Scientist: The target is a BrnT family toxin from the Microgenomates group, and the binder is a nanobody.
Target sequence: MTRIKIKKLVWDEWNIKHIEKHNATVREAEEAVKNFITHIKGKNGRYIAMGRSGTRLMSLVVRRISAGVYYPVSVRDSSRKERKEIYEKEKV
Starting nanobody, our first template: QVQLVESGGGLVQAGGSLRLSCTASGRTISDFTMAWFRQAPGKEREFLATVGPKGESKYYMDSVKGRFTISRDKGKNTVYLQMDSLKPEDTAVYYCTALDLRKGPKLYWGQGTQVTVSS

Predicted complex (target, then binder):
């Protein structure tokens, strides 16, 4: 499976405010992308990108705008299922 | 549903300017992050710029930064692309898009407007 490459996250006043609902910040989202671990592919150019911000395991629901350019629609703590996948990827 | 209609395309000489308009109907542009794309013959569609649902945040790709300006008029339910210092390589069909913030991540597309820049 080819790993997605997130070069740029596009932020606007909507998604910045929206991620605050999950006690997440732009800084944490950017750190998680820099410390990218794995992803899940969804429908219609949607992905769940998973990575670390310090000790916090994070999942970013992103929409691909173009090659390397993604719009975060949600940023949250990784679910139990997602954390299991992350631990398996990090073990190898 | 939202319907997007672009206008303002045409023939312009290199160095000239054009302003494209994208008028939305069915829903307010305040429900979307609005964007412009273009597609030149034989090439893939190229993302150009976005503006947030309140018009406060704007983002530009490097290929157009400094030459193109995205803006909006909520009262007219319209998004604009001001294109200055046009070059022949800007020749393309220009598309307006709306990214649905509540149903994410669905993109709605206009029909496009042709811009031709002659040397």
């Amino acid at each position: 499976m080819t790993r997605i490459k997130i070069k740029k996250l596009v932020w606007d006043e909507w998604n910045i405010k929206h991620i605050e609902k999950h006690n997440a910040t732009v800084r944490e989202a950017e750190e998680a992308v820099k410390n990218f671990i794995t992803h899940i592919k969804g429908k219609n150019g949607r992905y769940i990108a998973m990575g670390r911000s310090g000790t916090r395991l994070m999942s970013l629901v992103v929409r691909r705008i173009s090659a390397g350019v993604y719009y975060p629609v949600s940023v949250r703590d990784s679910s139990r299922k997602e954390r299991k996948e992350i631990y398996e990827k990090e073990k190898v | 549903q939202v319907q997007l209609v672009e206008s303002g395309g045409g023939l312009v000489q290199a160095g000239g300017s054009l302003r494209l308009s994208c008028t939305a109907s069915g829903r307010t542009i305040s429900d979307f992050t609005m964007a412009w794309f273009r597609q030149a013959p034989g090439k893939e569609r190229e993302f150009l710029a976005t503006v947030g649902p309140k018009g406060e945040s704007k983002y530009y790709m490097d290929s157009v930064k400094g030459r193109f300006t995205i803006s909006r008029d909520k009262g007219k339910n319209t998004v604009y692309l001001q294109m200055d210092s046009l070059k022949p390589e800007d020749t393309a069909v220009y598309y307006c898009t709306a990214l649905d913030l509540r149903k994410g991540p669905k993109l709605y597309w206009g029909q496009g407007t042709q811009v031709t820049v002659s040397s």
No experiment stands behind any of this: the structures and the outcomes alike are computed. The first round is G55S + S57N, both in CDR2. How does it fare?

Colleague: It is predicted to bind far worse, so the template stays. In the template, G55 makes a backbone hydrogen bond to the target's E13. S57 does more: it packs on D12, and both its backbone and its side chain hydrogen-bond to E13. With S55 and N57 the model can't settle on a placement, so no new contacts can be read. Asparagine is polar too, but larger than serine, and a tight spot may not accept it.

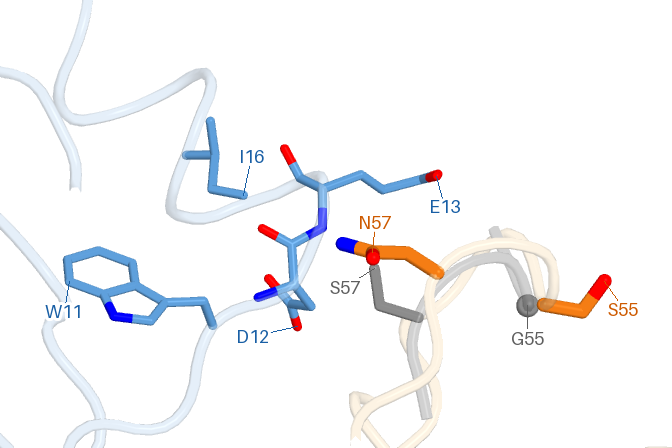
G55S + S57N in close-up, with the old side chains gray, the new ones orange and the target's W11, D12, E13 and I16 blue. Dashes in these pictures mark polar contacts in a single prediction; the text follows the consensus of the predictions, so the two can differ.

Scientist: Next is G52I + G104K, one glycine in CDR2 and one in CDR3.

Colleague: The predicted effect is strongly negative, and the template is unchanged. G52 only grazes the target's D12 and E13, and G104 only grazes R46. Neither replacement gets a dependable pose. Both put a large side chain where there was none, so crowding is a plausible reason, though the pair can't be separated.

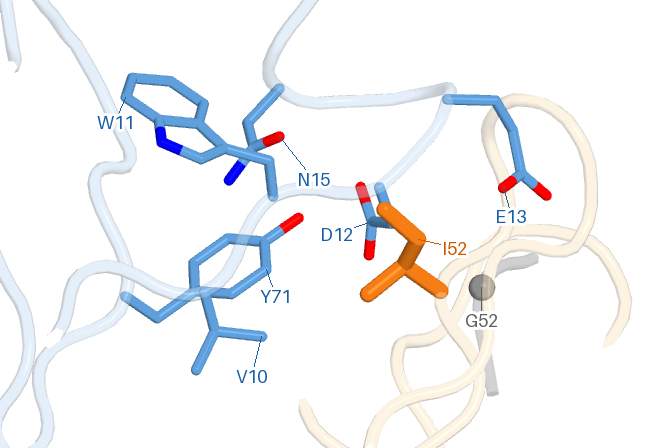
G52I laid onto the earlier design's pose, near the target's V10, W11, D12, E13, N15 and Y71.

Scientist: What about P53S + L101I? That's CDR2 and CDR3 again.

Colleague: This one ranks far worse and is dropped. P53 rests against the target's E13 and W14, while L101 packs on W14 and Y71. The model finds no reliable pose for the variant. Serine offers less greasy surface to W14 than proline does, which may matter. Isoleucine is as greasy as leucine, so the contacts don't explain what L101I contributes.

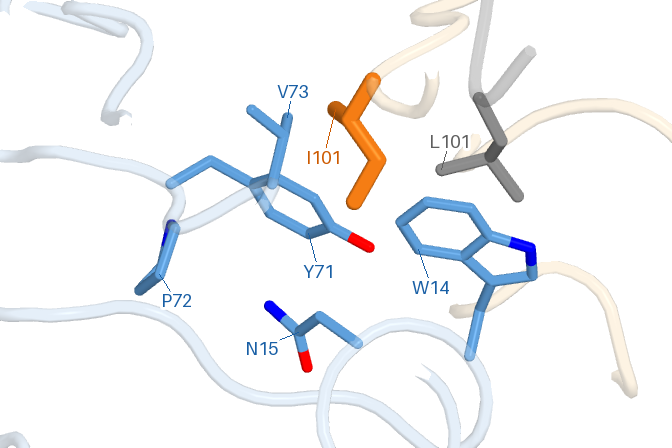
L101I laid onto the earlier design's pose, with the target's W14, N15, Y71, P72 and V73.

Scientist: Then G52K + L101M, with lysine facing those acidic residues?

Colleague: Far worse again, by prediction, and the template holds. A positive charge near the target's D12 and E13 sounds attractive, yet the predicted placement falls apart. At position 52, size may outweigh charge. L101M swaps one greasy side chain for another, and nothing here shows whether it helps or hurts.

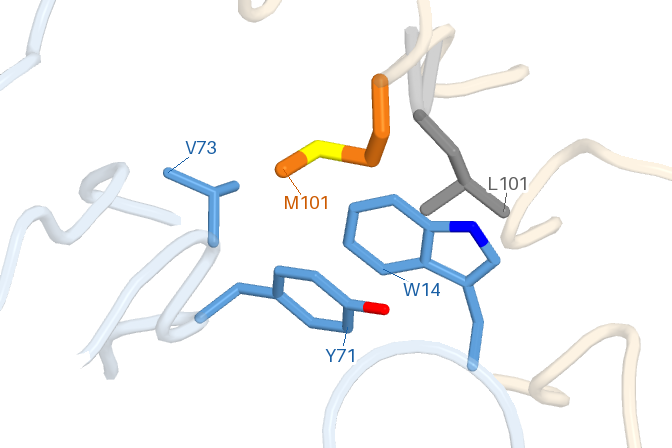
L101M laid onto the earlier design's pose, with the target's W14, Y71 and V73.

Scientist: And K54S + L107A, in CDR2 and CDR3?

Colleague: The pair is expected to bind far worse, so neither mutation is kept. K54 packs on the target's E13 and also holds it with a backbone hydrogen bond. L107 has no lasting contact with the target. The variant's pose is too uncertain to read. Serine loses lysine's length and its positive charge beside acidic E13, a likely cost, but L107A could share the blame.

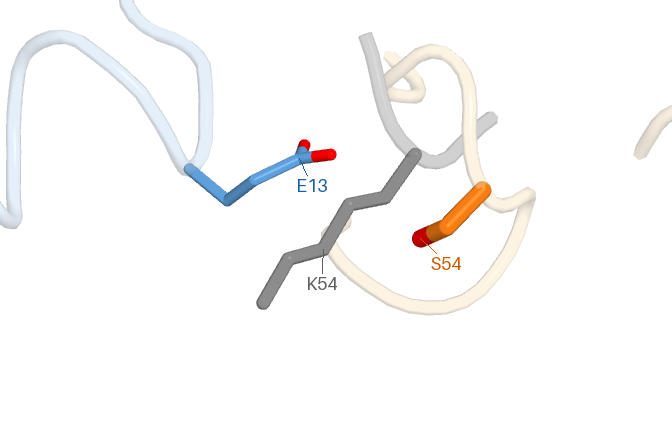
K54S in close-up, with the target's E13.

Scientist: L99R + L101F changes two CDR3 leucines. What happens?

Colleague: It ranks far worse, and the template remains. L99 packs on the target's Y71, and L101 on both Y71 and W14. No trustworthy pose emerges with R99 and F101. Putting a charge where a greasy side chain met an aromatic ring probably hurts, but F101 came along with it.

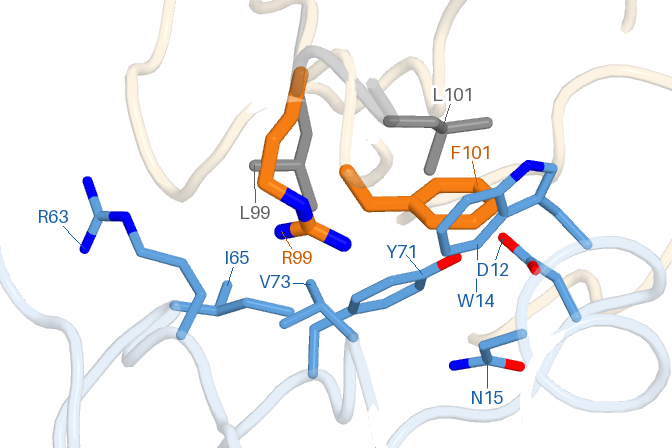
L99R + L101F laid onto the earlier design's pose, with the target's D12, W14, N15, R63, I65, Y71 and V73.

Scientist: Now P53E + Y59V, both in CDR2.

Colleague: No real change: it ranks about level with the template, which is kept. E53 still packs on the target's W14 and gains a backbone hydrogen bond to E13, but its negative charge now sits close to D12 and E13. K54 and G55 each lose a backbone hydrogen bond to E13. V59 keeps the packing on V10 and gives up K8, which the binder's M61 picks up. Gains and losses seem to cancel.

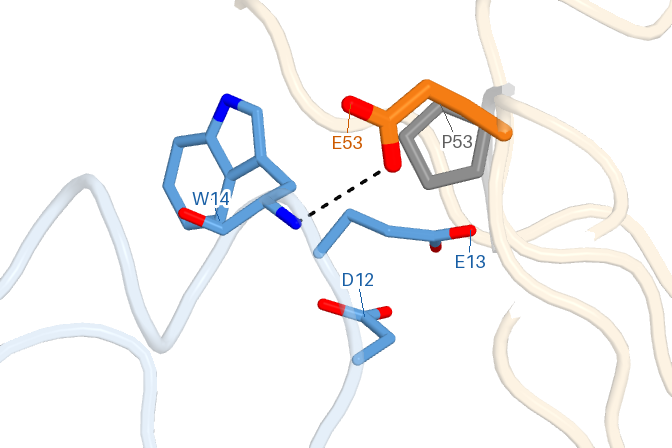
P53E in close-up, with the target's D12, E13 and W14.

Scientist: How about E56D + G104R, in CDR2 and CDR3?

Colleague: The predicted effect is negative, and large; the template stands. E56 already places a negative charge near the target's E13. Aspartate is shorter but just as negative, so it offers no obvious relief. R104 is another bulky replacement for the glycine near R46. With no confident placement, the two can't be told apart.

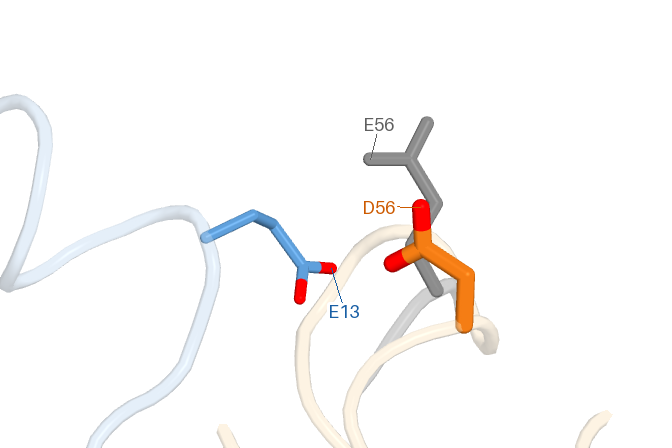
E56D laid onto the earlier design's pose, with the target's E13.

Scientist: L99Y + L101F keeps both CDR3 positions greasy or aromatic. Is that enough?

Colleague: Not by the prediction: it ranks worse, though not drastically, and is set aside. Here the pose is readable. Y99 leaves the target's Y71 and merely grazes I65. F101 keeps Y71 but loses W14. The K54 backbone hydrogen bond to E13 also goes, as does P105's packing on R46, while M61 gains K8. The larger rings seem to fit less well than the leucines.

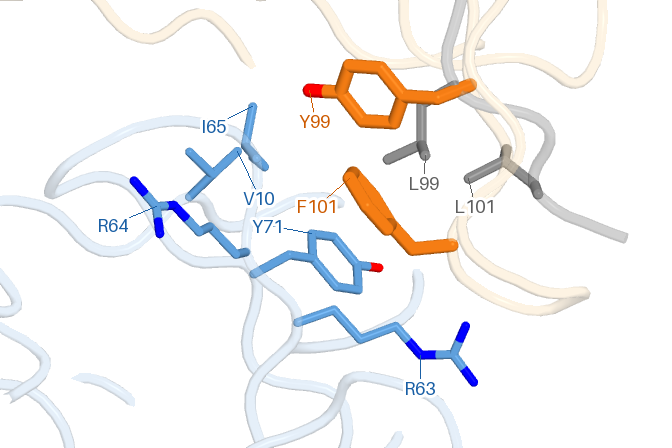
L99Y + L101F, with the old binder laid onto the new pose, near the target's V10, R63, R64, I65 and Y71.

Scientist: Next, G52Y + Y59W in CDR2.

Colleague: Far worse, according to the model, and the template is untouched. Y59 packs on the target's K8 and V10, and G52 lies lightly against D12 and E13. The variant has no dependable pose. Both side chains grow, so crowding is again a fair guess.

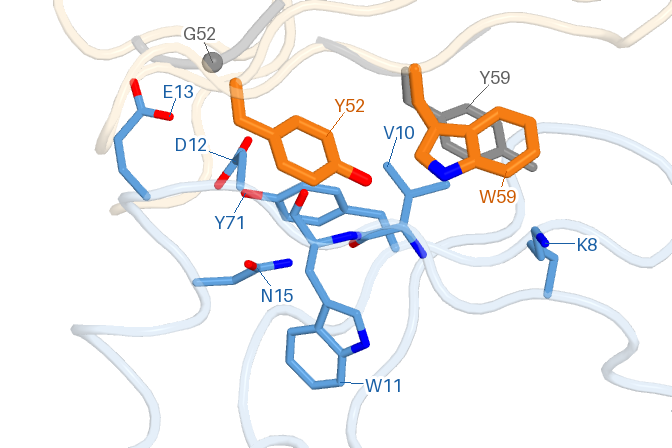
G52Y + Y59W laid onto the earlier design's pose, with the target's K8, V10, W11, D12, E13, N15 and Y71.

Scientist: And T33M + G104N, in CDR1 and CDR3?

Colleague: This ranks far worse, so T33 and G104 stay. T33 hydrogen-bonds to the target's D12. Methionine has no hydroxyl to replace that link, which probably costs something. N104 is the smallest side chain tried in place of G104 so far, yet the pose is still lost.

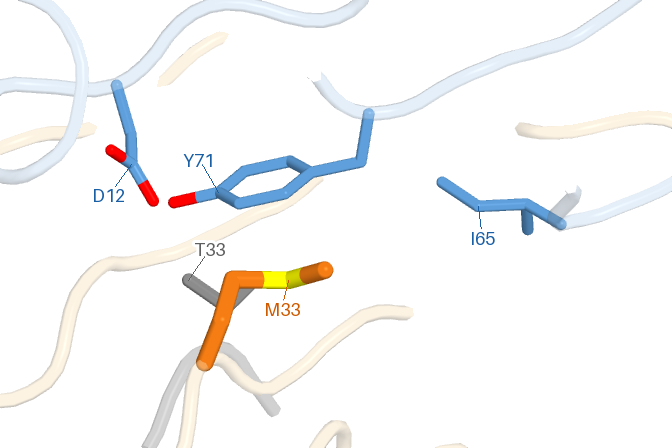
T33M in close-up, with the target's D12, I65 and Y71.

Scientist: K103T + P105L stays within CDR3.

Colleague: It is predicted to bind better, so both mutations go into the template. Position 103 has no steady contact before or after. L105 keeps P105's packing on the target's R46 and R63 and its backbone hydrogen bond to R63, and it adds packing on V73. That extra greasy contact is a reasonable explanation, though T103 isn't tested alone.

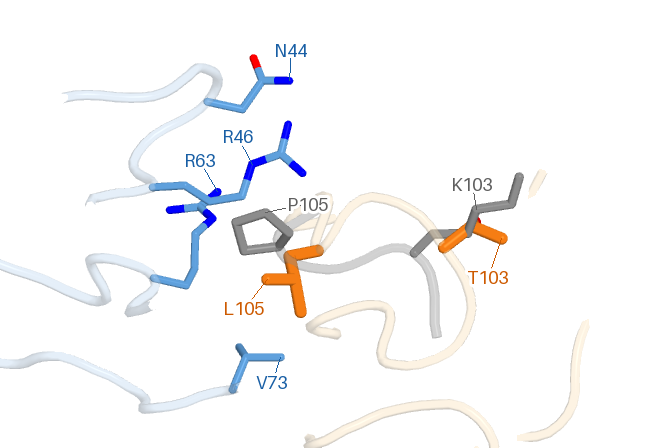
K103T + P105L in close-up, with the target's N44, R46, R63 and V73.

Scientist: On that new template, what does T33Y + S57H do?

Colleague: The effect is predicted to be strongly negative, and the mutations are not kept. T33 now hydrogen-bonds to the target's D12 and Y71, and S57 still holds D12 and E13. The variant's pose can't be trusted. Tyrosine does have a hydroxyl, but it is much bigger than threonine, and histidine is bigger than serine, so size may be the problem.

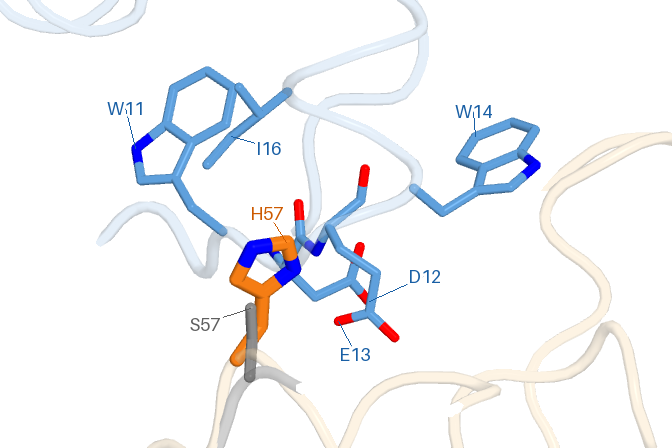
S57H laid onto the earlier design's pose, with the target's W11, D12, E13, W14 and I16.

Scientist: L105P + L107A partly reverses an earlier step. Does it matter?

Colleague: Yes, it ranks far worse, and L105 and L107 remain. P105 keeps only its packing on the target's R63, losing R46, V73 and the backbone hydrogen bond. L107 had just brushed R63, and A107 touches nothing steadily. Elsewhere, T33 loses its hydrogen bond to Y71 and P53 its packing on W14. Less greasy surface in CDR3 is the likely theme, with the blame still shared.

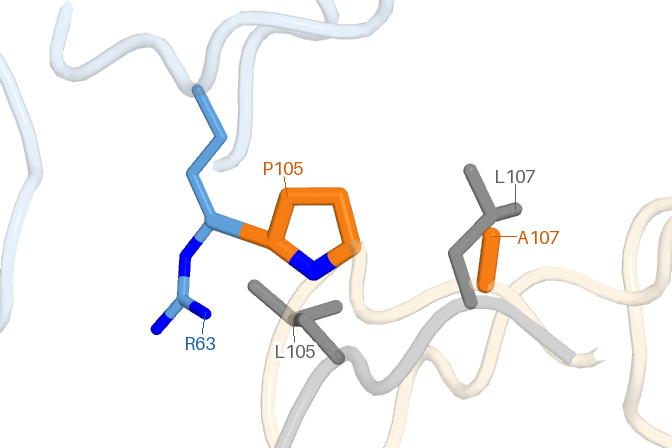
L105P + L107A, with the old binder laid onto the new pose, near the target's R63.

Scientist: E56I + S57I puts two greasy residues side by side in CDR2.

Colleague: The pair ranks better than the template and is carried forward. I56 keeps the backbone hydrogen bond to the target's E13 without E56's negative charge. I57 gives up the side-chain hydrogen bonds to E13, but keeps the backbone one and packs on both D12 and E13. Removing the like charge probably helps, though neither mutation is isolated.

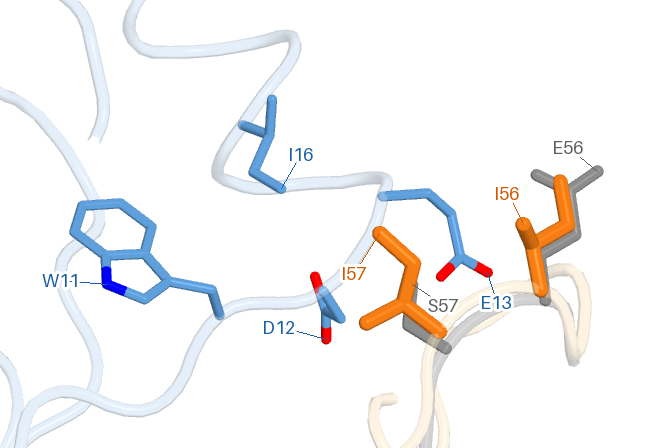
E56I + S57I in close-up, with the target's W11, D12, E13 and I16.

Scientist: Then L105H + L107K, back in CDR3?

Colleague: Predicted to bind far worse, so both leucines stay. H105 only skims the target's N44 and R63, losing the packing on V73 and the backbone hydrogen bond to R63. K107 does gain a side-chain hydrogen bond to the backbone of R64 and I65, but that evidently doesn't compensate. Polar histidine seems a poor stand-in for leucine beside V73.

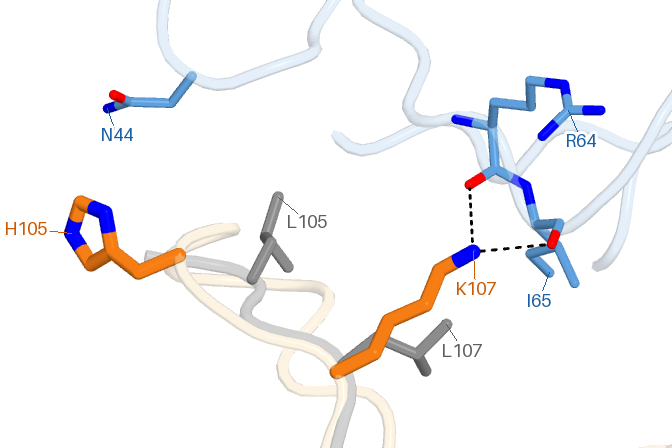
L105H + L107K, with the old binder laid onto the new pose, near the target's N44, R64 and I65.

Scientist: And L101S + K106F, also in CDR3?

Colleague: This ranks better, and both mutations enter the template. S101 still packs on the target's W14 and Y71 and adds a hydrogen bond to Y71. F106 packs on I65, where K106 touched nothing steadily. T103 gains a backbone hydrogen bond to R63. In exchange, F37 loses I65, F47 loses V10 and P53 loses W14. A greasy ring against I65 is a plausible gain, but the two mutations can't be credited separately.

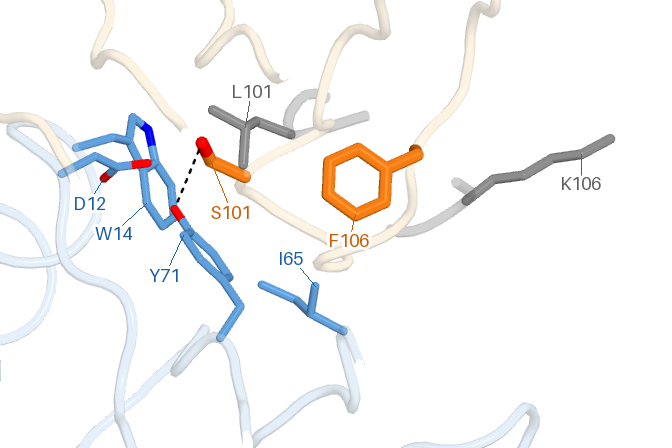
L101S + K106F in close-up, with the target's D12, W14, I65 and Y71.

Scientist: So where does that leave us?

Colleague: That template is the best design overall, ranked far better than the start. It carries E56I, S57I, L101S, K103T, P105L and K106F.
Final design: QVQLVESGGGLVQAGGSLRLSCTASGRTISDFTMAWFRQAPGKEREFLATVGPKGIIKYYMDSVKGRFTISRDKGKNTVYLQMDSLKPEDTAVYYCTALDSRTGLFLYWGQGTQVTVSS

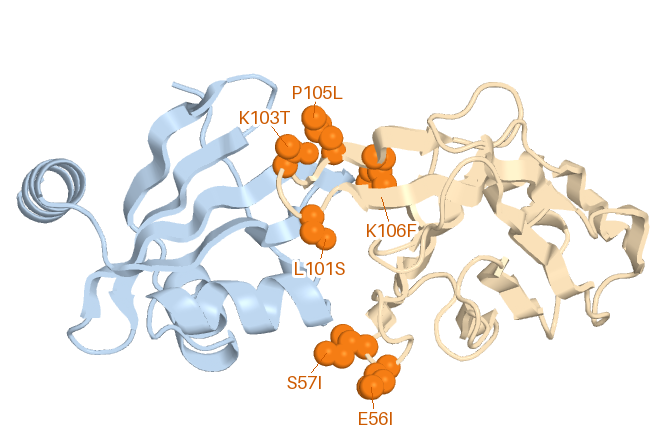
The whole final complex, target pale blue and binder pale orange, with the side chains that differ from the start as orange spheres.

Scientist: What does this target want from a binder?

Colleague: The predictions favor a CDR2 that grips E13 mainly through its backbone, at positions 54, 56 and 57. K54 suits that acidic patch, and isoleucines at 56 and 57 do well together. Around them, the predictions favor keeping G52 and T33: every replacement tried there ranks far worse, always alongside another mutation.

In CDR3, they favor L99 against Y71, L105 against R63 and F106 against I65. Position 101 is less clear: serine appears in a better design, while isoleucine, methionine and phenylalanine appear only in worse ones, each with a partner. G104 and L107 are also best left alone, on the same shared evidence.

What to avoid is bulk at 52 and 104, a second negative charge near E13, and polar or charged side chains at 99 and 105, where greasy ones do better.